The starting design is a 67-residue minibinder that rests two helices against a bacterial 8-oxo-dGTP diphosphatase.

Starting design: SLSKVDRMLLRVMKQMIKRAEAEGDEKVREEYYAEIKNPLEERFGINFEEFKKKSAEEQLDVLSALE

Target: MKPTLNVVAGIIWRNEHYLAVERPEGANMAGWWEFPGGKIEESETAEQALVRELQEELGITPQKFSFWQEVSHIYDDFTVQLHFYHVREFSGEVQALEQQKMEWIDPNHTVSLPFLPADIPIVEALHL

This is the structural model for those sequences.
């Protein structure tokens, strides 16, 4: 029986572009791209985790956000359940508080960034 | 014909194999193959354990044949 790891991820919108971040050097899967977010802790709701993670990673506070969909990705030792939220409004200025590279992606353009496989269906679903 | 998701997955999976071969660090290599397993089995119906036994060149040939 594999444990499940619950993760929240934010699709953060600004000027009809969404934010992608690169996993930094030294991290697992360094150099691969993903949506900002992180583990949902035992004492949190997914929404609380989203707010906490975006404050910690980017220095922003989500203000209008809504659940979109959930995606599973199966690994040898665990399953990851990704809980995706659209973040349509936020306060603060986006900062790379973890030294991560960031890109604002235009969903009308072909995405060439090497996203993690688990995120690729989301990237395609956002493509216009 | 492949969906756009499938094409993007195959492109990234091939990049992962090439980078894993270049790394030379077995733990980093295992991280990359762990990311490949799900799409390989769930979308392309290829047995991961048999796939992993192949050389990197053979693995790339298998993926290219799906395109």
């Amino acid at each position: 029986m594999k444990p499940t790891l619950n993760v929240v991820a934010g699709i953060i919108w600004r000027n009809e572009h969404y934010l992608a971040v690169e996993r930094p050097e030294g991290a697992n899967m360094a150099g691969w791209w993903e949506f900002p977010g992180g583990k949902i802790e035992e004492s949190e709701t997914a929404e609380q985790a989203l707010v906490r993670e975006l404050q910690e990673e980017l220095g922003i506070t989500p203000q209008k956000f809504s659940f979109w969909q959930e995606v599973s990705h199966i690994y040898d030792d665990f399953t990851v359940q990704l809980h995706f939220y659209h973040v349509r409004e936020f306060s603060g200025e986006v900062q790379a508080l973890e030294q991560q590279k960031m890109e604002w992606i235009d969903p009308n353009h072909t995405v060439s960034l090497p996203f993690l496989p688990a995120d690729i269906p989301i990237v395609e679903a956002l493509h216009l | 014909s492949l969906s756009k998701v499938d094409r993007m997955l195959l492109r990234v999976m091939k990049q992962m194999i090439k980078r894993a071969e270049a790394e030379g660090d077995e733990k980093v290599r295992e991280e990359y193959y762990a990311e490949i397993k799900n799409p390989l089995e769930e979308r392309f119906g290829i047995n991961f354990e048999e796939f992993k036994k192949k050389s990197a060149e053979e693995q790339l040939d298998v993926l290219s044949a799906l395109e």

All structures and binding effects here are computed, not measured.

On the binder's first helix, V5, M8, L9, V12 and M16 cover a largely nonpolar patch formed by the target's W32, P117, I120 and P121. On the second, Y32 hydrogen-bonds to target W32, E35 hydrogen-bonds to target Y75, and K37 forms a salt bridge with target D76.

Does the E35I variant retain less predicted affinity than the starting design? Yes, far less. Isoleucine still touches target M29 and P117 but loses both packing and the hydrogen bond with Y75, suggesting that nonpolar contact cannot replace glutamate's polar tip.

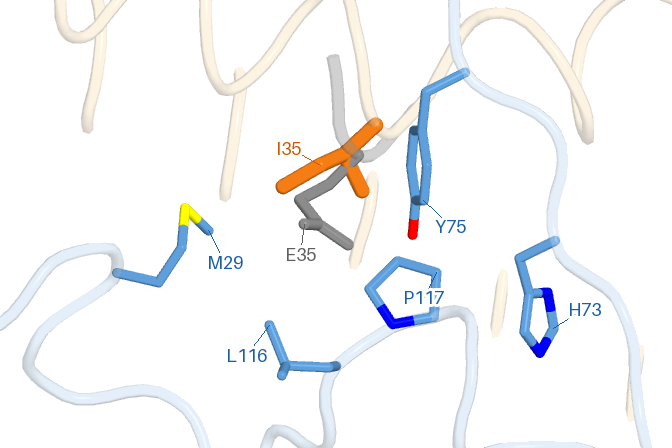
E35I near target M29, Y75 and P117, with the old side chain gray, the new one orange and target residues blue. Here and below, any dashes link polar atoms that lie close in one sampled model; the text follows the consensus of the predictions, so the two can differ.

In predicted binding, is E31F an improvement or a regression? A regression. Both side chains lie against target N28 from the second helix, so the ring gains no partner and may suit this polar loop residue less well.

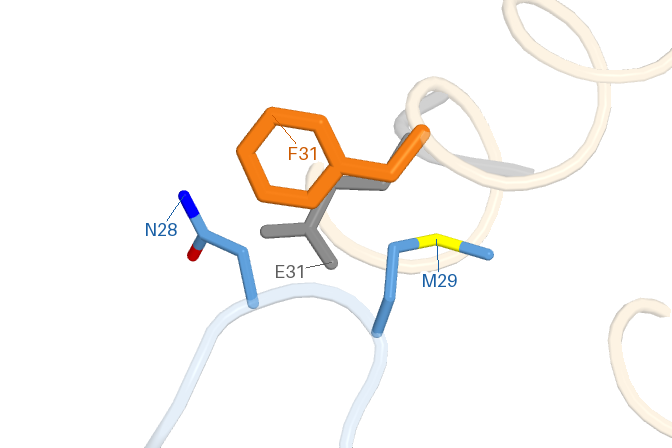
E31F beside target N28 and M29.

Does M16Y improve modelled binding, or is it a liability? It is a severe liability. Methionine fits against target W32 and P117, whereas the variant cannot be placed reliably. A rigid ring may be too bulky here.

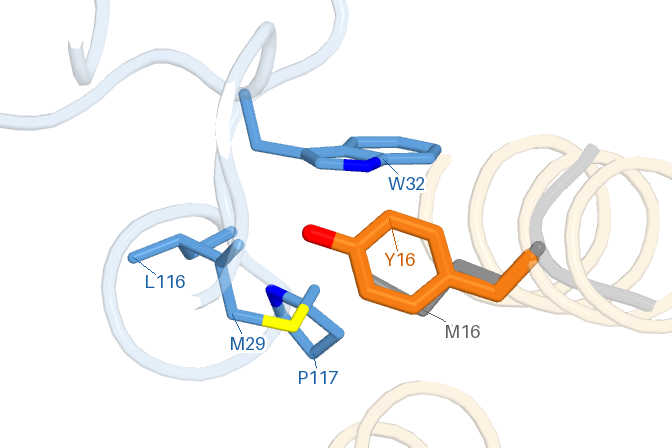
M16Y overlaid on the earlier pose, near target W32 and P117.

If R19I/Y32A/E35Q were adopted, would it be worth keeping? No, predicted binding declines sharply, and no dependable pose emerges. The first helix's R19 only grazes the target, so disturbing the hydrogen bonds to target W32 and Y75 seems the likelier cause, though no substitution is isolated.

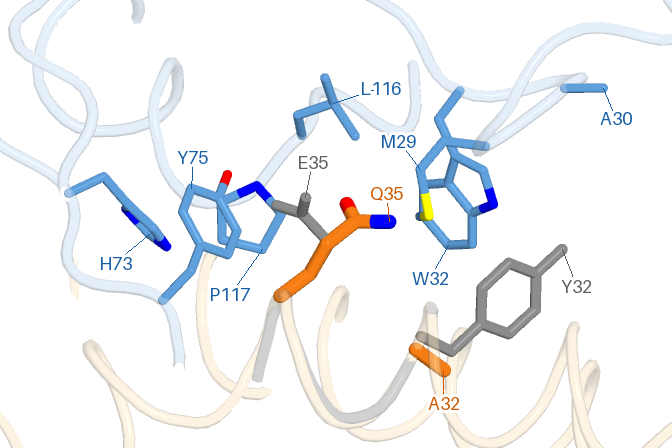
E35Q and Y32A on the earlier pose, near target M29, W32 and Y75.

Does N38Y weaken or strengthen the binder's predicted grip? It strengthens it. Tyrosine keeps this second-helix position against target H73 and I74, perhaps covering that strand more fully. Binder P39 also gains contact with target H73, and binder M8 with target E124. N38Y is carried forward.

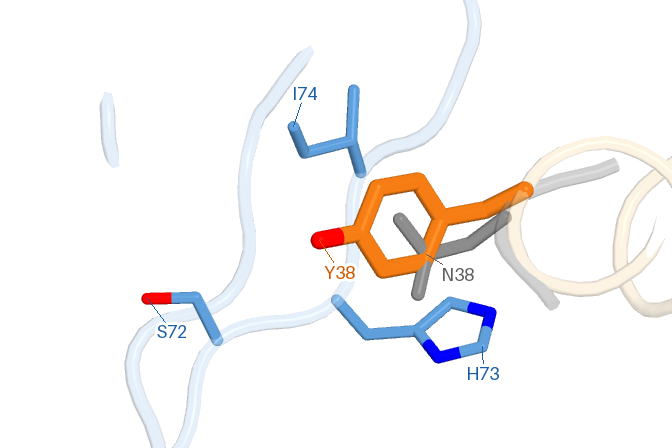
N38Y beside target S72, H73 and I74.

Would you expect R11M to help the binder engage the target? No, predicted engagement is about the same. The first helix loses a hydrogen bond to the backbone of target V111, and methionine finds no lasting partner. That bond appears dispensable, though R11 stays.

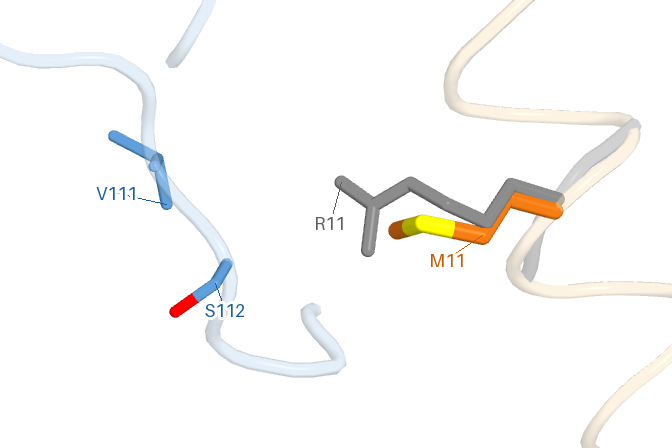
R11M near target V111 and S112.

Does the L9F variant retain less predicted affinity than the best design so far? Yes, it retains less. Phenylalanine adds target P121 to leucine's partners, P117 and I120, but binder V5 loses P121, and binder Y38 trades target H73 for Y75 and D76. The larger ring may unsettle the wider fit.

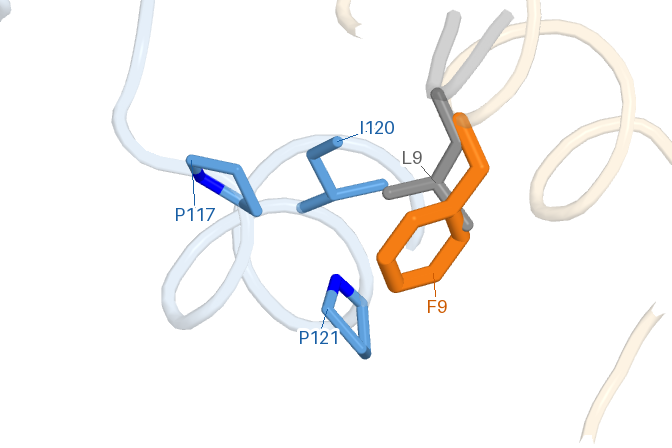
L9F against target P117, I120 and P121.

For modelled binding, is Y33F an improvement or a regression? An improvement, and it is kept. Neither residue at this second-helix position touches the target steadily. Binder R11 gains a hydrogen bond to the backbone of target S112, but the contacts offer no direct explanation.

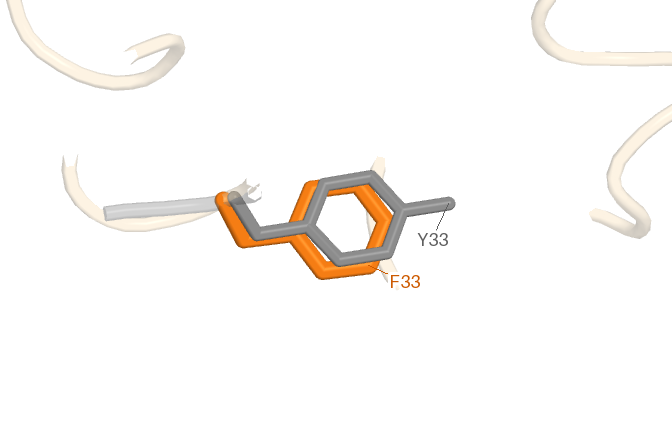
Y33F, with no target residue close enough to draw.

Does Q15M improve predicted binding, or is it a liability? Neither; it is neutral and is set aside. Glutamine on the first helix brushes target W32 and P114, while methionine settles against P114, apparently adding little.

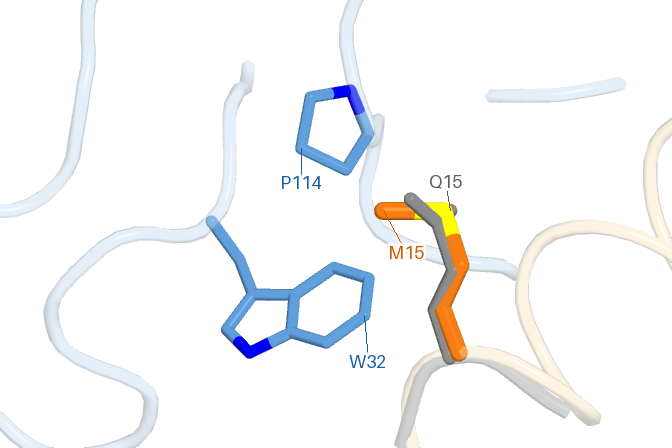
Q15M near target W32 and P114.

Would Q15M/K18E/Y38Q be worth keeping? No, computed binding declines. Binder M15 touches target W32 and P114, and position 18 has no steady partner either way. Binder Q38 still meets target H73 but swaps packing on I74 for a hydrogen bond to its backbone, while binder P39 loses H73. With Q15M neutral alone, losing the ring is a plausible cause, though K18E may contribute.

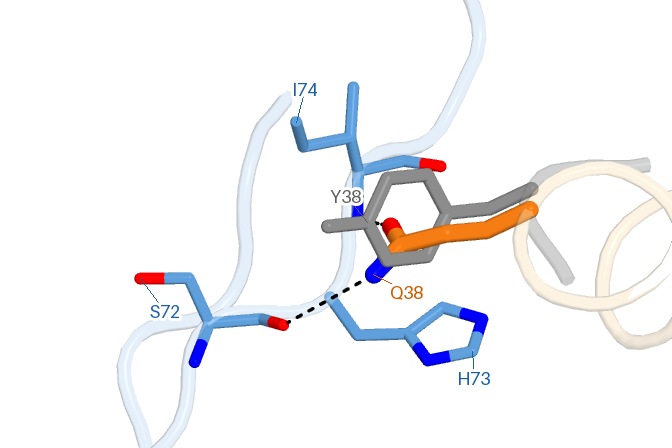
Y38Q beside target S72, H73 and I74.

Does M8E/Q15M/E42T weaken or strengthen the modelled grip? It strengthens it, and all three substitutions are carried forward. Binder E8 keeps contact with target I120, loses V123 and sits near the like-charged E124. Binder M15 meets target P114, position 42 has no lasting contact before or after, and binder R11 loses its bonds to target V111 and S112. These contacts do not explain the gain, and no single substitution earns the credit.

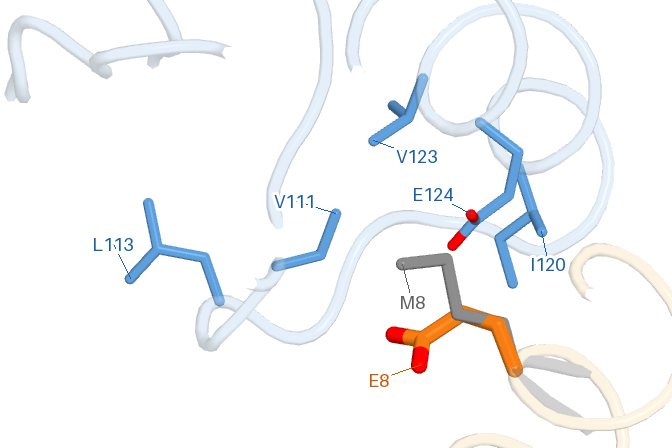
M8E near target I120, V123 and E124.

Would you expect E8K/L9A/E35T to help engagement? No, it should hinder it greatly, and the binder's placement becomes uncertain. Lysine might complement target E124, but alanine offers little to cover target P117 and I120, and threonine is probably too short to bond with target Y75.

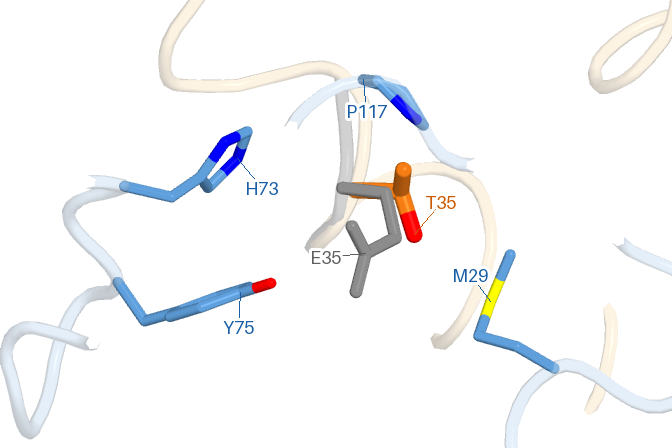
E35T on the earlier pose, near target M29, H73 and Y75.

Does the E35R variant retain less computed affinity than the best design so far? Yes, far less, with no trustworthy pose. Arginine is longer and oppositely charged, and probably cannot reproduce glutamate's fit among target M29, Y75 and P117.

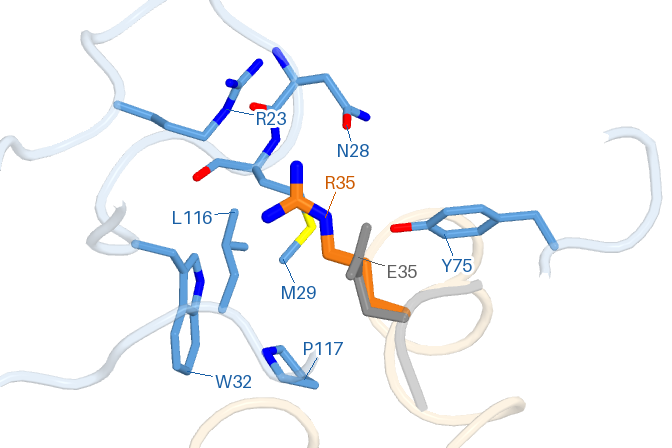
E35R on the earlier pose, near target M29, Y75 and P117.

Is M16K an improvement or a regression in predicted binding? A large regression, leaving the pose unresolved. Lysine would bring a charge against target W32 and P117. Since tyrosine also fares badly, the site seems to need a side chain both nonpolar and pliable.

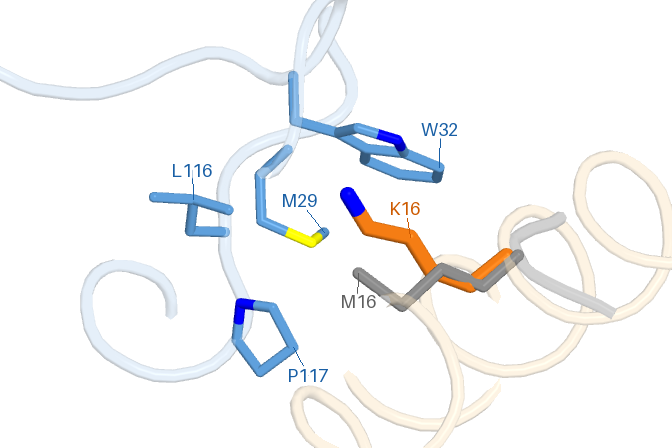
M16K on the earlier pose, near target W32 and P117.

Does K4Y/E35I/K37N improve computed binding, or is it a liability? It is a major liability, with no reliable placement. Binder K4 only skims target E124, but the other substitutions remove the groups that bond to target Y75 and pair with D76. E35I, already damaging alone, could account for much of the loss.

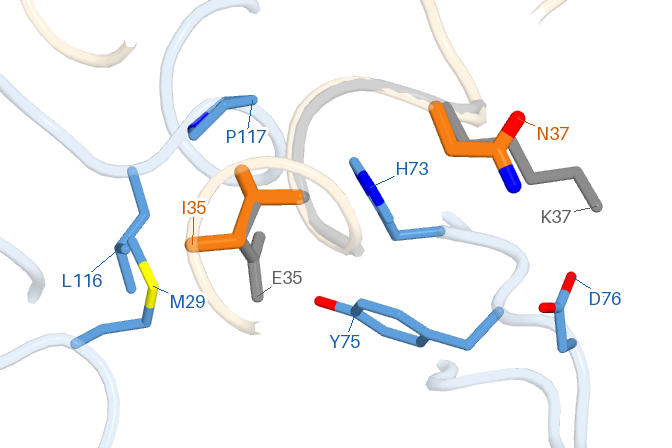
E35I and K37N on the earlier pose, near target Y75 and D76.

If K4N were adopted, would it be worth keeping? No, predicted binding falls steeply. The pose shifts, taking this first-helix position from the edge of target E124 to faint contact with target K39 and E41, and binder P39 loses target H73. Lysine's slight contact does not explain so large an effect, although its charge may help orient the binder.

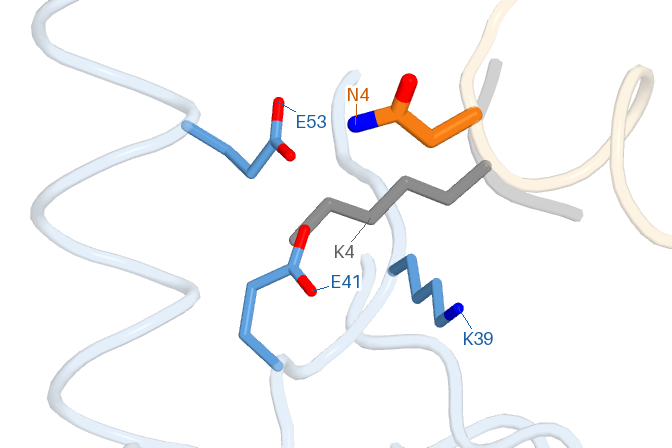
K4N with the old binder laid onto the new pose, near target K39, E41 and E53.

Does E35D/K37E/Y38D weaken or strengthen the predicted grip? It weakens it greatly, and no clear pose remains. The substitutions shorten the reach toward target Y75, turn the partner of target D76 negative, and remove the ring from target H73 and I74. Any of these could contribute.

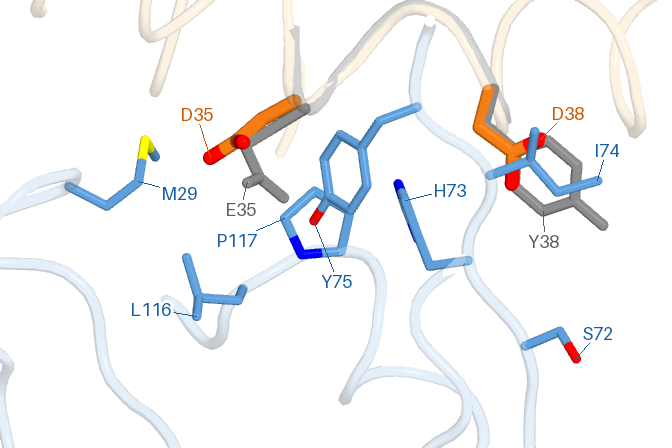
E35D and Y38D on the earlier pose, near target H73, I74 and Y75.

Would you expect E8F/A34M/E35A to help the binder engage? No, it should hinder engagement badly. Binder F8 reaches target V111, F115 and V123 as well as I120, while M34, like the alanine before it, only grazes the target. Binder A35 loses the bond to target Y75 and most of glutamate's packing, and binder Y32 loses its bond to target W32. Extra nonpolar contact apparently cannot compensate.

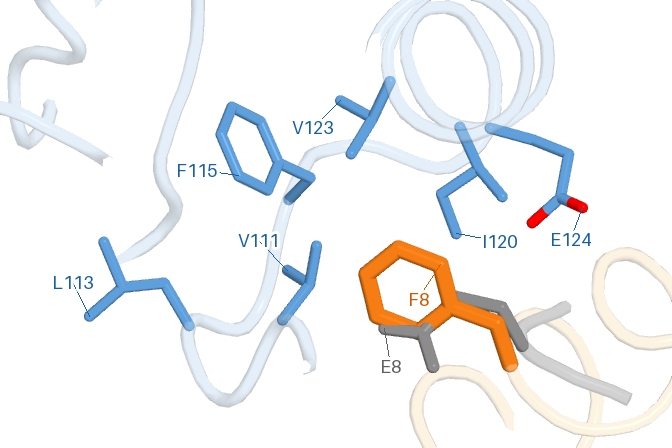
E8F among target V111, F115, I120 and V123.

The best design overall is M8E/Q15M/Y33F/N38Y/E42T, which has a confidently modelled interface and is predicted to bind far better than the start.

Final design: SLSKVDRELLRVMKMMIKRAEAEGDEKVREEYFAEIKYPLETRFGINFEEFKKKSAEEQLDVLSALE

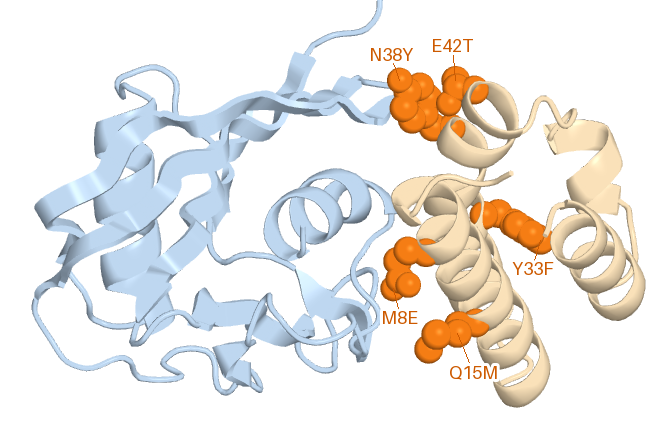
The final complex, with the target pale blue, the binder pale orange and the substituted side chains as orange spheres.

The predictions favor a binder whose first helix covers target W32, P117, I120 and P121 with moderately sized nonpolar side chains: V5, L9, V12 and M16. A ring at binder position 9 or 16, lysine at 16 and asparagine at 4 are all disfavored, while positions 11 and 15 tolerate methionine.

On the second helix, they favor glutamate at 35, bonded to target Y75; every variant that replaces it fares far worse, although only isoleucine and arginine are tested alone. They also prefer tyrosine at 38 against target H73 and I74, glutamate over phenylalanine at 31, and phenylalanine over tyrosine at 33. Binder Y32 and K37 look worth preserving for their bonds to target W32 and D76, though neither is changed in isolation, and the predicted benefit of M8E/Q15M/E42T is shown only for the set.